The target was a glutaredoxin domain-containing protein from Bacillota. The site on it, occupied by a nanobody, centered on a cysteine-bearing loop and the helix that follows.

Target sequence: MINKKVVFGSSMCPDCIVMKNELDKRGIKYLYLDINENLANLKKFLIFRENSAFDFAKKNGSIGIPAMVINDGEKIIFSIEEFDKLF

Starting nanobody: QLQLVESGGGLVQPGGSLRLSCEASGFTLSTYDMGWYRQAPGKQRELVAFITISGTTIYADSVKGRFTISRDNAKNTVYLQMNSLRPEDTAIYYCATAKRPGPFGGYEILYWGKGTPVTVSS

Computed backbone of the complex, before any changes:
Amino acid sequence: MINKKVVFGSSMCPDCIVMKNELDKRGIKYLYLDINENLANLKKFLIFRENSAFDFAKKNGSIGIPAMVINDGEKIIFSIEEFDKLF
Amino acid sequence: QLQLVESGGGLVQPGGSLRLSCEASGFTLSTYDMGWYRQAPGKQRELVAFITISGTTIYADSVKGRFTISRDNAKNTVYLQMNSLRPEDTAIYYCATAKRPGPFGGYEILYWGKGTPVTVSS
Repeated sequence: MINKKVVFGSSMCPDCIVMKNELDKRGIKYLYLDINENLANLKKFLIFRENSAFDFAKKNGSIGIPAMVINDGEKIIFSIEEFDKLF
Repeated sequence: QLQLVESGGGLVQPGGSLRLSCEASGFTLSTYDMGWYRQAPGKQRELVAFITISGTTIYADSVKGRFTISRDNAKNTVYLQMNSLRPEDTAIYYCATAKRPGPFGGYEILYWGKGTPVTVSS
């Protein structure tokens, strides 16, 4: 059951724009938190970034955005390829 | 040496059009993903339009349908056609090269241009 969707991203990030556009196109409700906009958004992102789902990003030196956090971290997805399964 | 030089900016009325050019010297544009970014005073720099090596394009929602990014590899140049301009499009526009370091990594900007100012004013 999907109740809460928070997308962490940045206005400088092309992949973040792709995810936002696909969510908007499908009429999916979400909260968008730009991690460059303020430290509170960045801090929330860093807390979720401790999740093992981000191990790829930690190993590669990547930020790990876009990241859609579902139900406070129950599931975290990083690309629109997962959307057909979820929505 | 390795440079990106933007041109084509200026003063234009709302509803007007401009075409920005970004010419690369010292390297071959066709081997990079390219982006147009903009920065208004007091605001963060933001992506406007992006074009991959394969030609896939990405646009910020605020410019979709009005702006078109394209590249001409023979001229080593990337363009931004800006139509139906609005006062909120006023900014310095920057060209940038990018690469993706890994399959799920974000794009890393390698080179920035000097910027070309665009003012949309009635």

Every structure and effect described here came from computation, not measurement.

At the start, the nanobody's framework supplied much of the interface. Its Y37 and W112 lay against target M12, and Y37 and Q44 hydrogen-bonded to the target backbone at M12 and N36, respectively. Binder L47 bonded backbone to backbone with target S11 while covering M12, P14 and I17. From the binding loops, F50 and I58 of CDR2 and Y107 of CDR3 gathered around target P14, and R100 of CDR3 formed a salt bridge with target D15. Each trial modified the best design so far, called the incumbent, and was compared with it. All replacements were in the binder.

Trial 1 combined F50Y with G105L and gave a predicted gain. Tyrosine rested on target P14 as phenylalanine had. In CDR3, glycine had only grazed target S62, whereas leucine reached target F56 and N60 and made a backbone hydrogen bond to S62. Covering that aromatic ring with a hydrophobic side chain plausibly helped, though neither replacement was tested alone. Both were carried forward.

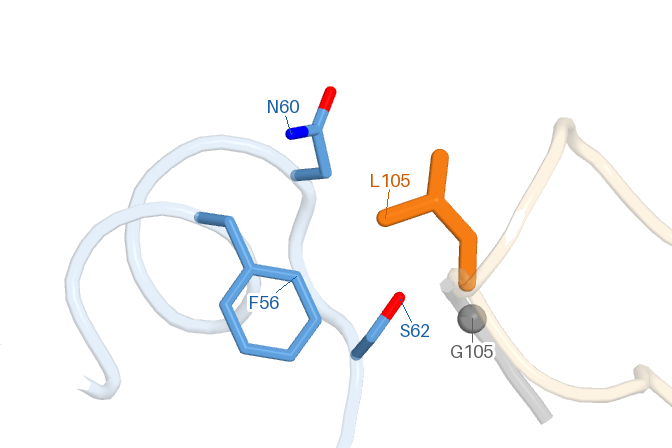
G105L, with the old residue in gray, the new one in orange, and target F56, N60 and S62 in blue. Dashes in these pictures mark polar contacts in a single prediction; the text follows the consensus of the predictions, so the two can differ.

Trial 2, Y50V with L105S, ranked far worse. The nanobody could no longer be placed reliably, so its contacts could not be read. Removing the ring over target P14 and the leucine beside target F56 may have cost too much nonpolar surface. The incumbent stayed.

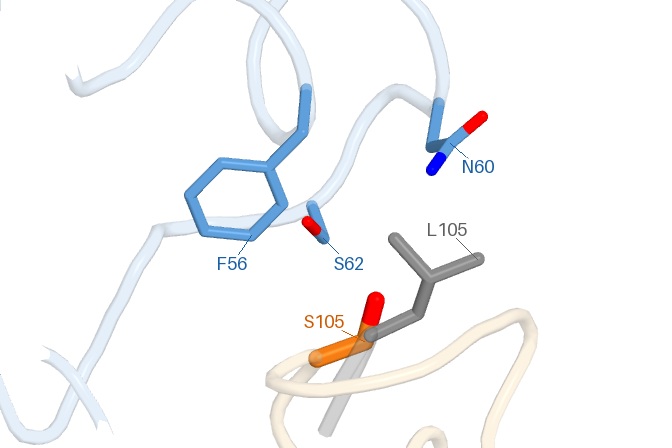
L105S, shown with target F56, N60 and S62.

In trial 3, P101L and F104P left the ranking about the same. Neither residue at binder position 101 engaged the target consistently. Position 104 traded target S79 and E81 for F56 and F78, and binder P103 picked up target D15 and S79. The rearrangement brought no net advantage and was not kept.

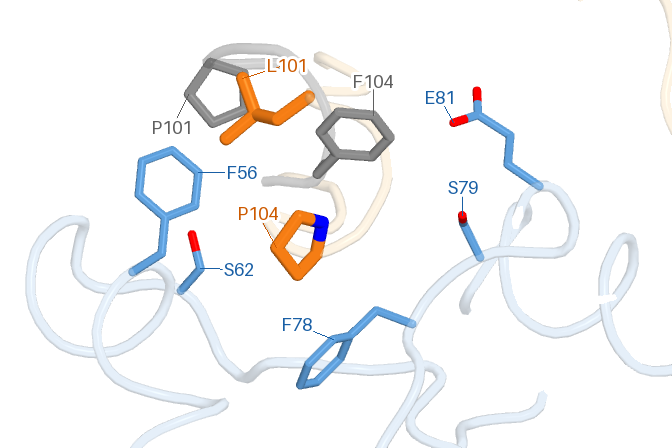
F104P and P101L, with target F56, S62, F78, S79 and E81.

Trial 4 paired I58L with R100K and was computed to be unfavorable. Leucine kept target P14 and V18 but lost I17. Lysine preserved the salt bridge to target D15, while binder L105 lost its hydrogen bond to target S62. Both replacements conserved the chemistry, which suggested that side-chain shape mattered at one or both positions.

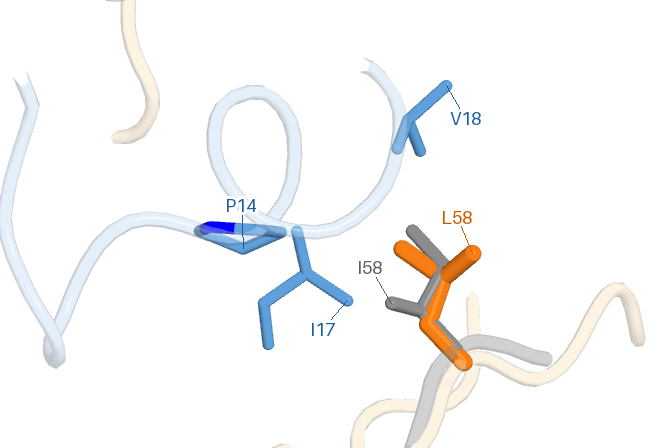
I58L beside target P14, I17 and V18.

Y50D alone, in trial 5, produced a predicted loss. Aspartate still touched target P14, and binder R45 even gained a backbone hydrogen bond to target S11. Proline stacks well against aromatic rings, so a small, charged side chain that prefers water was probably a poorer partner than tyrosine.

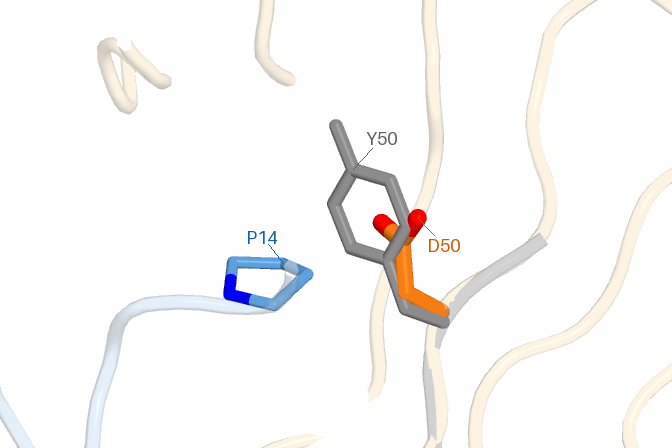
Y50D next to target P14.

Trial 6 tested F104I, with no appreciable change in rank. Phenylalanine had leaned on target S79 and E81, while isoleucine only brushed S79, and binder Y107 added contact with target M12. The ring at 104 apparently contributed little, and the incumbent was retained.

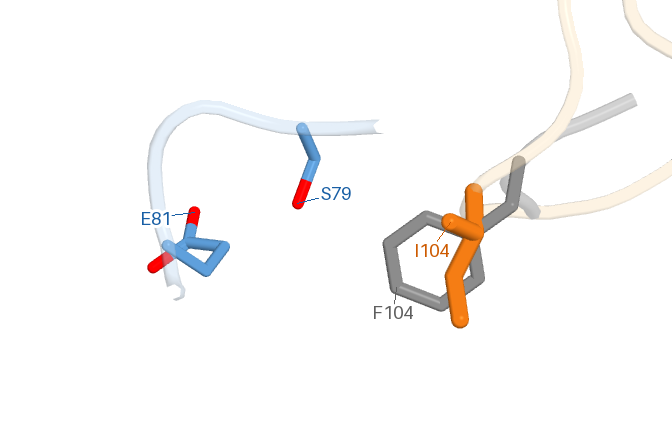
F104I, shown with target S79 and E81.

Trial 7 brought Y50R and G106A, and a large predicted loss. No trustworthy arrangement of the complex emerged. Arginine may have suited target P14 less well than tyrosine, or alanine may have strained CDR3 where glycine had skimmed target D15. The two effects could not be separated.

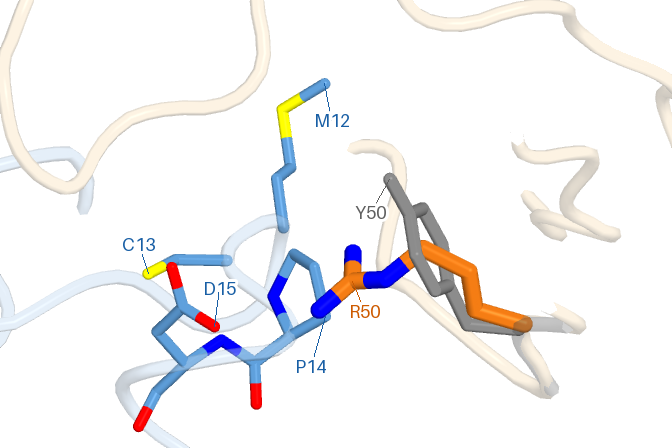
Y50R, with the variant laid onto the earlier design's pose, near target M12, C13, P14 and D15.

F104R, in trial 8, was computed to be roughly neutral. Arginine gave up phenylalanine's contacts with target S79 and E81 for a faint touch on F56, and binder L105 lost its hydrogen bond to target S62. That bond had also vanished in trial 4, so it now seemed an unlikely sole cause of the earlier loss.

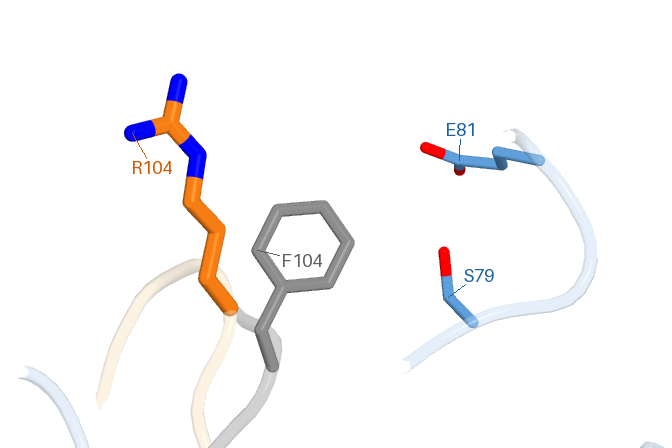
F104R, shown with target S79 and E81.

Trial 9, F104N, ranked level with the incumbent and was not adopted. Asparagine likewise left target S79 and E81 and just reached F56. With aliphatic, charged and polar side chains all matching phenylalanine, position 104 appeared to depend little on any particular chemistry.

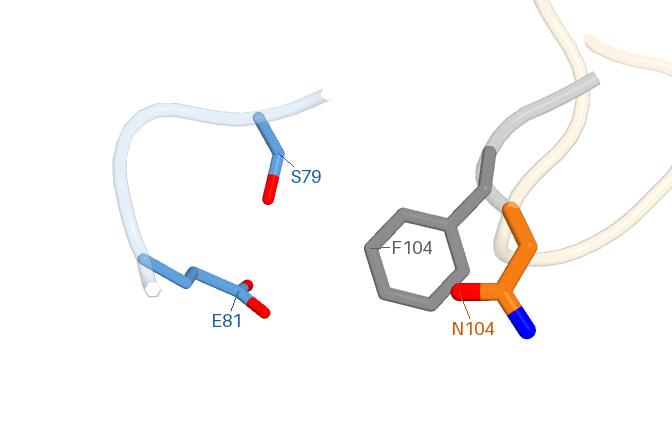
F104N, shown with target S79 and E81.

In trial 10, I58N was computed to be strongly unfavorable. Isoleucine had spanned the hydrophobic patch of target P14, I17 and V18, and with asparagine the binder's placement became uncertain. An amide needs hydrogen-bond partners that those side chains cannot supply, a likely reason why a single replacement of similar size cost so much.

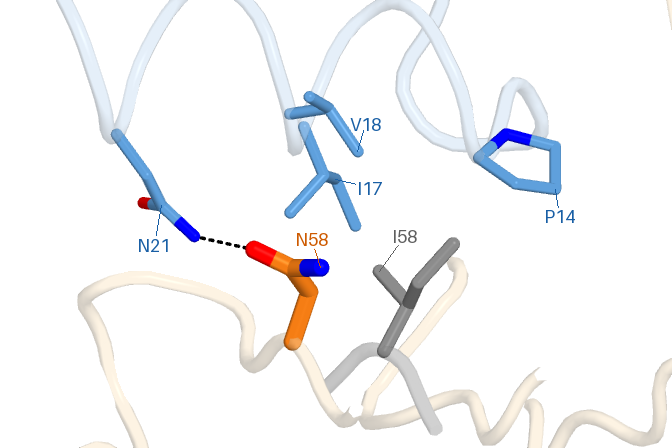
I58N, with target P14, I17, V18 and N21.

Trial 11 joined G106I to Y107R and ranked worse. Isoleucine reached target I65, which glycine had not, and arginine formed a salt bridge with target D15. However, the incumbent's Y107 had hydrogen-bonded to the backbone of target M12 and lain against C13 and P14. Those contacts disappeared, as did the bond from binder L105 to target S62, and the new ones apparently did not compensate.

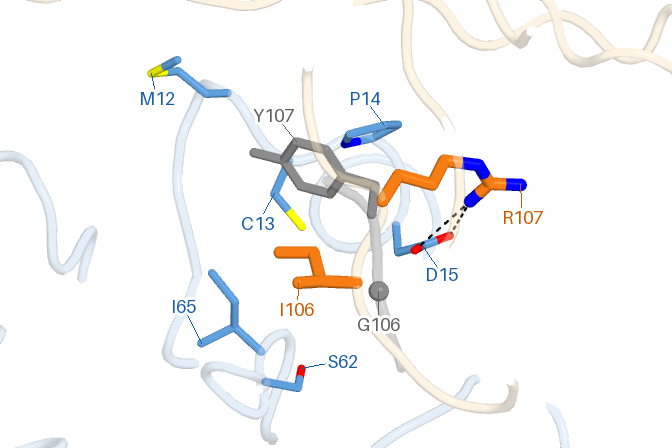
Y107R and G106I, with target M12 through D15, S62 and I65.

A predicted loss followed R100Y in trial 12. Tyrosine lay against target D15 but could not replace the salt bridge. Binder L105 also ceded target F56 to binder F104, while binder Y107 gained a hydrogen bond to the backbone of target C13. The simplest reading was that the acidic target residue favored a positively charged partner.

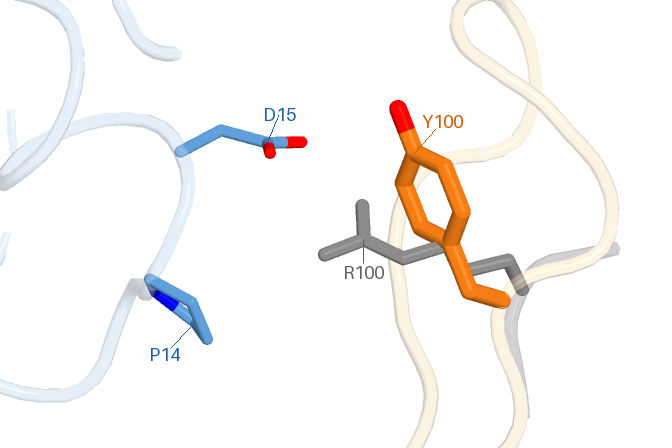
R100Y beside target P14 and D15.

Trial 13 introduced F104G and G106D, and was computed to be favorable. Where glycine 106 had hardly met the target, aspartate settled against target S62 and I63 and hydrogen-bonded to the backbone of I63 and G64. A carboxylate suits such a loop because it can accept bonds from exposed backbone NH groups. Position 104, without its ring, left target S79 and E81 and lightly skirted the surface around F56, G64 and F78. Binder R100, P103 and Y107 gained contacts with target P14, S79 and M12, respectively. Glycine's flexibility may have helped the aspartate into place, but the credit belonged to the pair, which entered the incumbent.

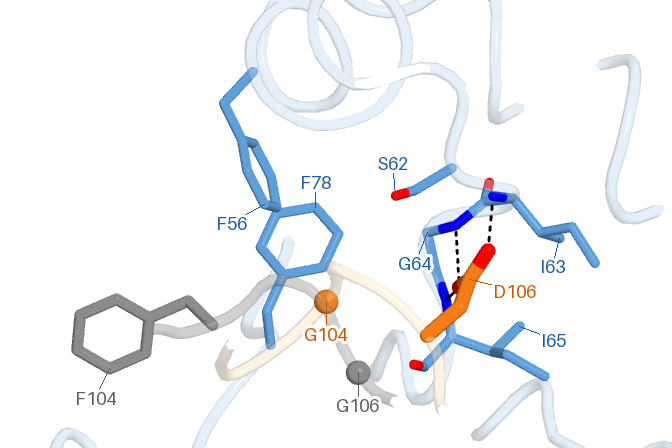
F104G and G106D, with the old binder laid onto the new pose, near target F56, S62 through I65, and F78.

G104T with Y107R made little difference to the ranking in trial 14. Threonine kept only a glancing contact with target F56. Arginine left target M12 and C13, stayed on P14 and formed a salt bridge with D15, while binder R100 and P103 lost their newly gained contacts. The exchanges may have balanced, and neither replacement was kept. Tyrosine was evidently not essential at 107 in this setting.

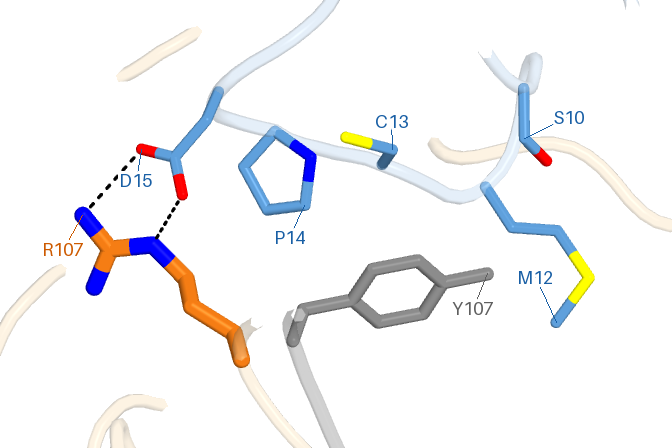
Y107R, with target S10 and M12 through D15.

Trial 15, Y59T plus Y107D, ranked worse. In CDR2, position 59 lost a backbone hydrogen bond to target N21 and only grazed I17 and N21. Aspartate 107 retained target P14 but not M12 or C13, and binder Y37 lost its bond to the backbone of target M12. A negative charge near target D15 may have been repelled, although either replacement could have been responsible.

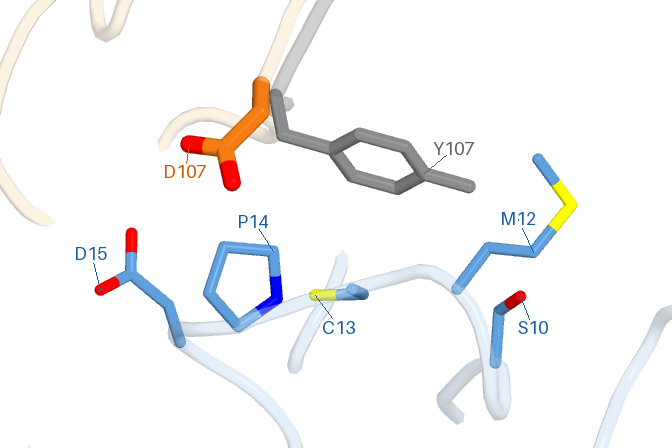
Y107D, with target S10 and M12 through D15.

In trial 16, Y59Q and D106N gave a predicted loss. Glutamine also dropped the bond to target N21. Asparagine exchanged the aspartate's contacts along target S62 to G64 for a hydrogen bond to the backbone of I65, and the contacts that binder R100, P103 and Y107 had gained in trial 13 disappeared. A neutral amide may have fitted this loop less well than a carboxylate, but the change at 59 clouded that inference.

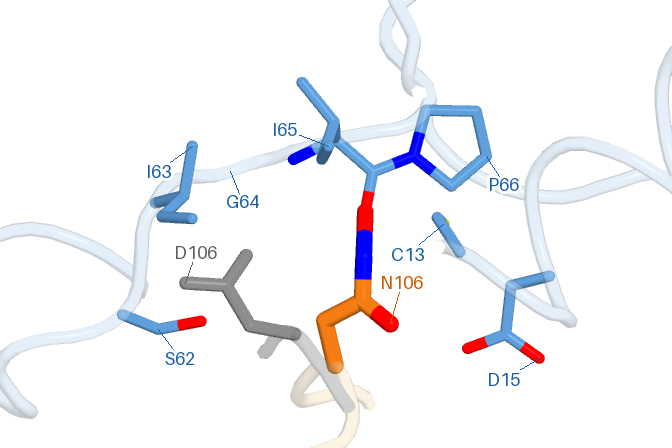
D106N, with target C13, D15 and S62 through P66.

Trial 17 combined G104P and Y107G, which were computed to be unfavorable. Neither new residue stayed in contact with the target, so the tyrosine's cover over target M12, C13 and P14 was gone. Binder R100, P103 and L105 also came away from target P14, S79 and F56, respectively. Stiffening one point of CDR3 while loosening another may have reshaped the loop.

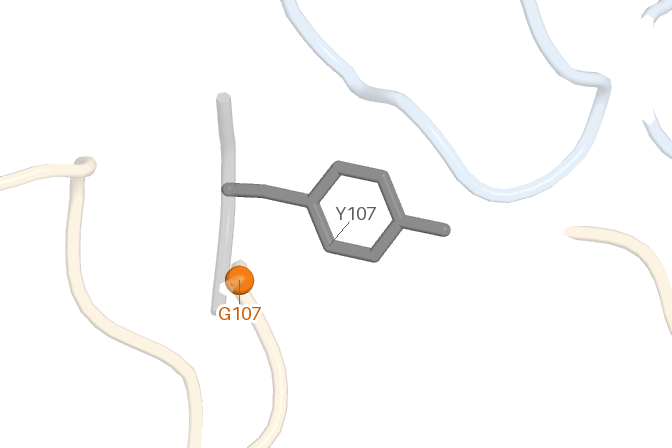
Y107G, with the old binder laid onto the new pose and no target residue near enough to draw.

R100S with G104I, in trial 18, ranked far worse. Serine made no lasting contact, forfeiting arginine's salt bridge to target D15 and its contact with P14. Isoleucine rested on target F56, which glycine had only skimmed, but binder P103 lost target S79 and binder L105 lost target N60. Trial 12 pointed to the missing charge as a likely cause, though bulk at 104 may have added to it.

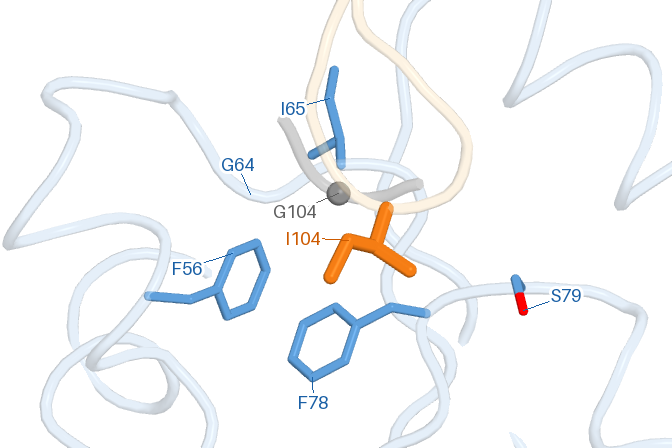
G104I, with target F56, G64, I65, F78 and S79.

Trial 19 tested Y107V and yielded a predicted gain. Valine kept target P14 while releasing M12 and C13. Binder Q44 gained contact with target E37 and binder L105 with target S62, whereas binder R100 and P103 left target P14 and S79. These contacts did not clearly explain the result, though a compact hydrophobic side chain may have let its neighbors settle more comfortably. The replacement was kept.

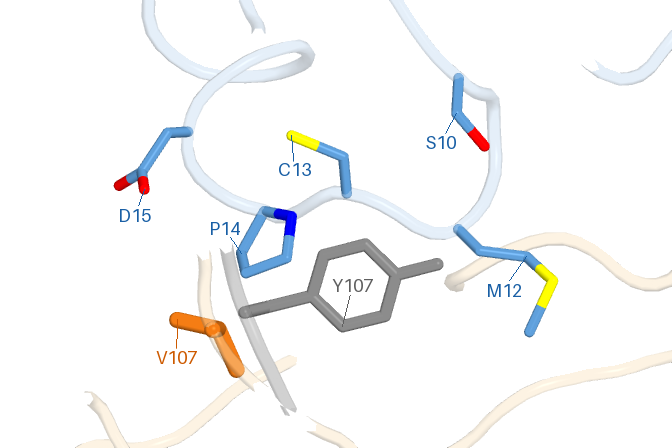
Y107V, with target S10 and M12 through D15.

That design was the best overall. It carried F50Y, F104G, G105L, G106D and Y107V, ranked far better than the starting nanobody, and had a confidently predicted interface.

Final nanobody: QLQLVESGGGLVQPGGSLRLSCEASGFTLSTYDMGWYRQAPGKQRELVAYITISGTTIYADSVKGRFTISRDNAKNTVYLQMNSLRPEDTAIYYCATAKRPGPGLDVEILYWGKGTPVTVSS

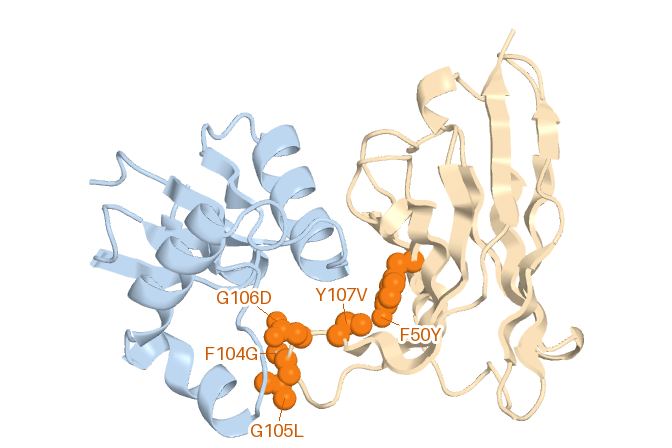
The final complex, with the target in pale blue, the binder in pale orange, and side chains that differ from the start as orange spheres.

Against this target, the predictions favored a nonpolar enclosure of target P14, built from an aromatic ring at binder position 50, valine at 107, and isoleucine at 58, which also reached target I17 and V18. In CDR3 they also favored arginine at 100 opposite target D15, leucine at 105 against target F56 and N60, and aspartate at 106, which in the final model hydrogen-bonded to the backbone of target I63, G64 and I65. The evidence for 105 and 106 came only from paired replacements. Binder position 104 was permissive before that aspartate arrived, and glycine accompanied it in the best design. Framework residues Y37, Q44, R45, L47 and W112 completed the interface around target S11, M12 and N36, but were never varied.

The predictions argued most directly against a polar residue at binder position 58, a negative charge at 50, and loss of the positive charge at 100. Less certainly, they discouraged replacing binder Y59, shrinking L105 to serine, neutralizing D106, or putting aspartate or glycine at 107.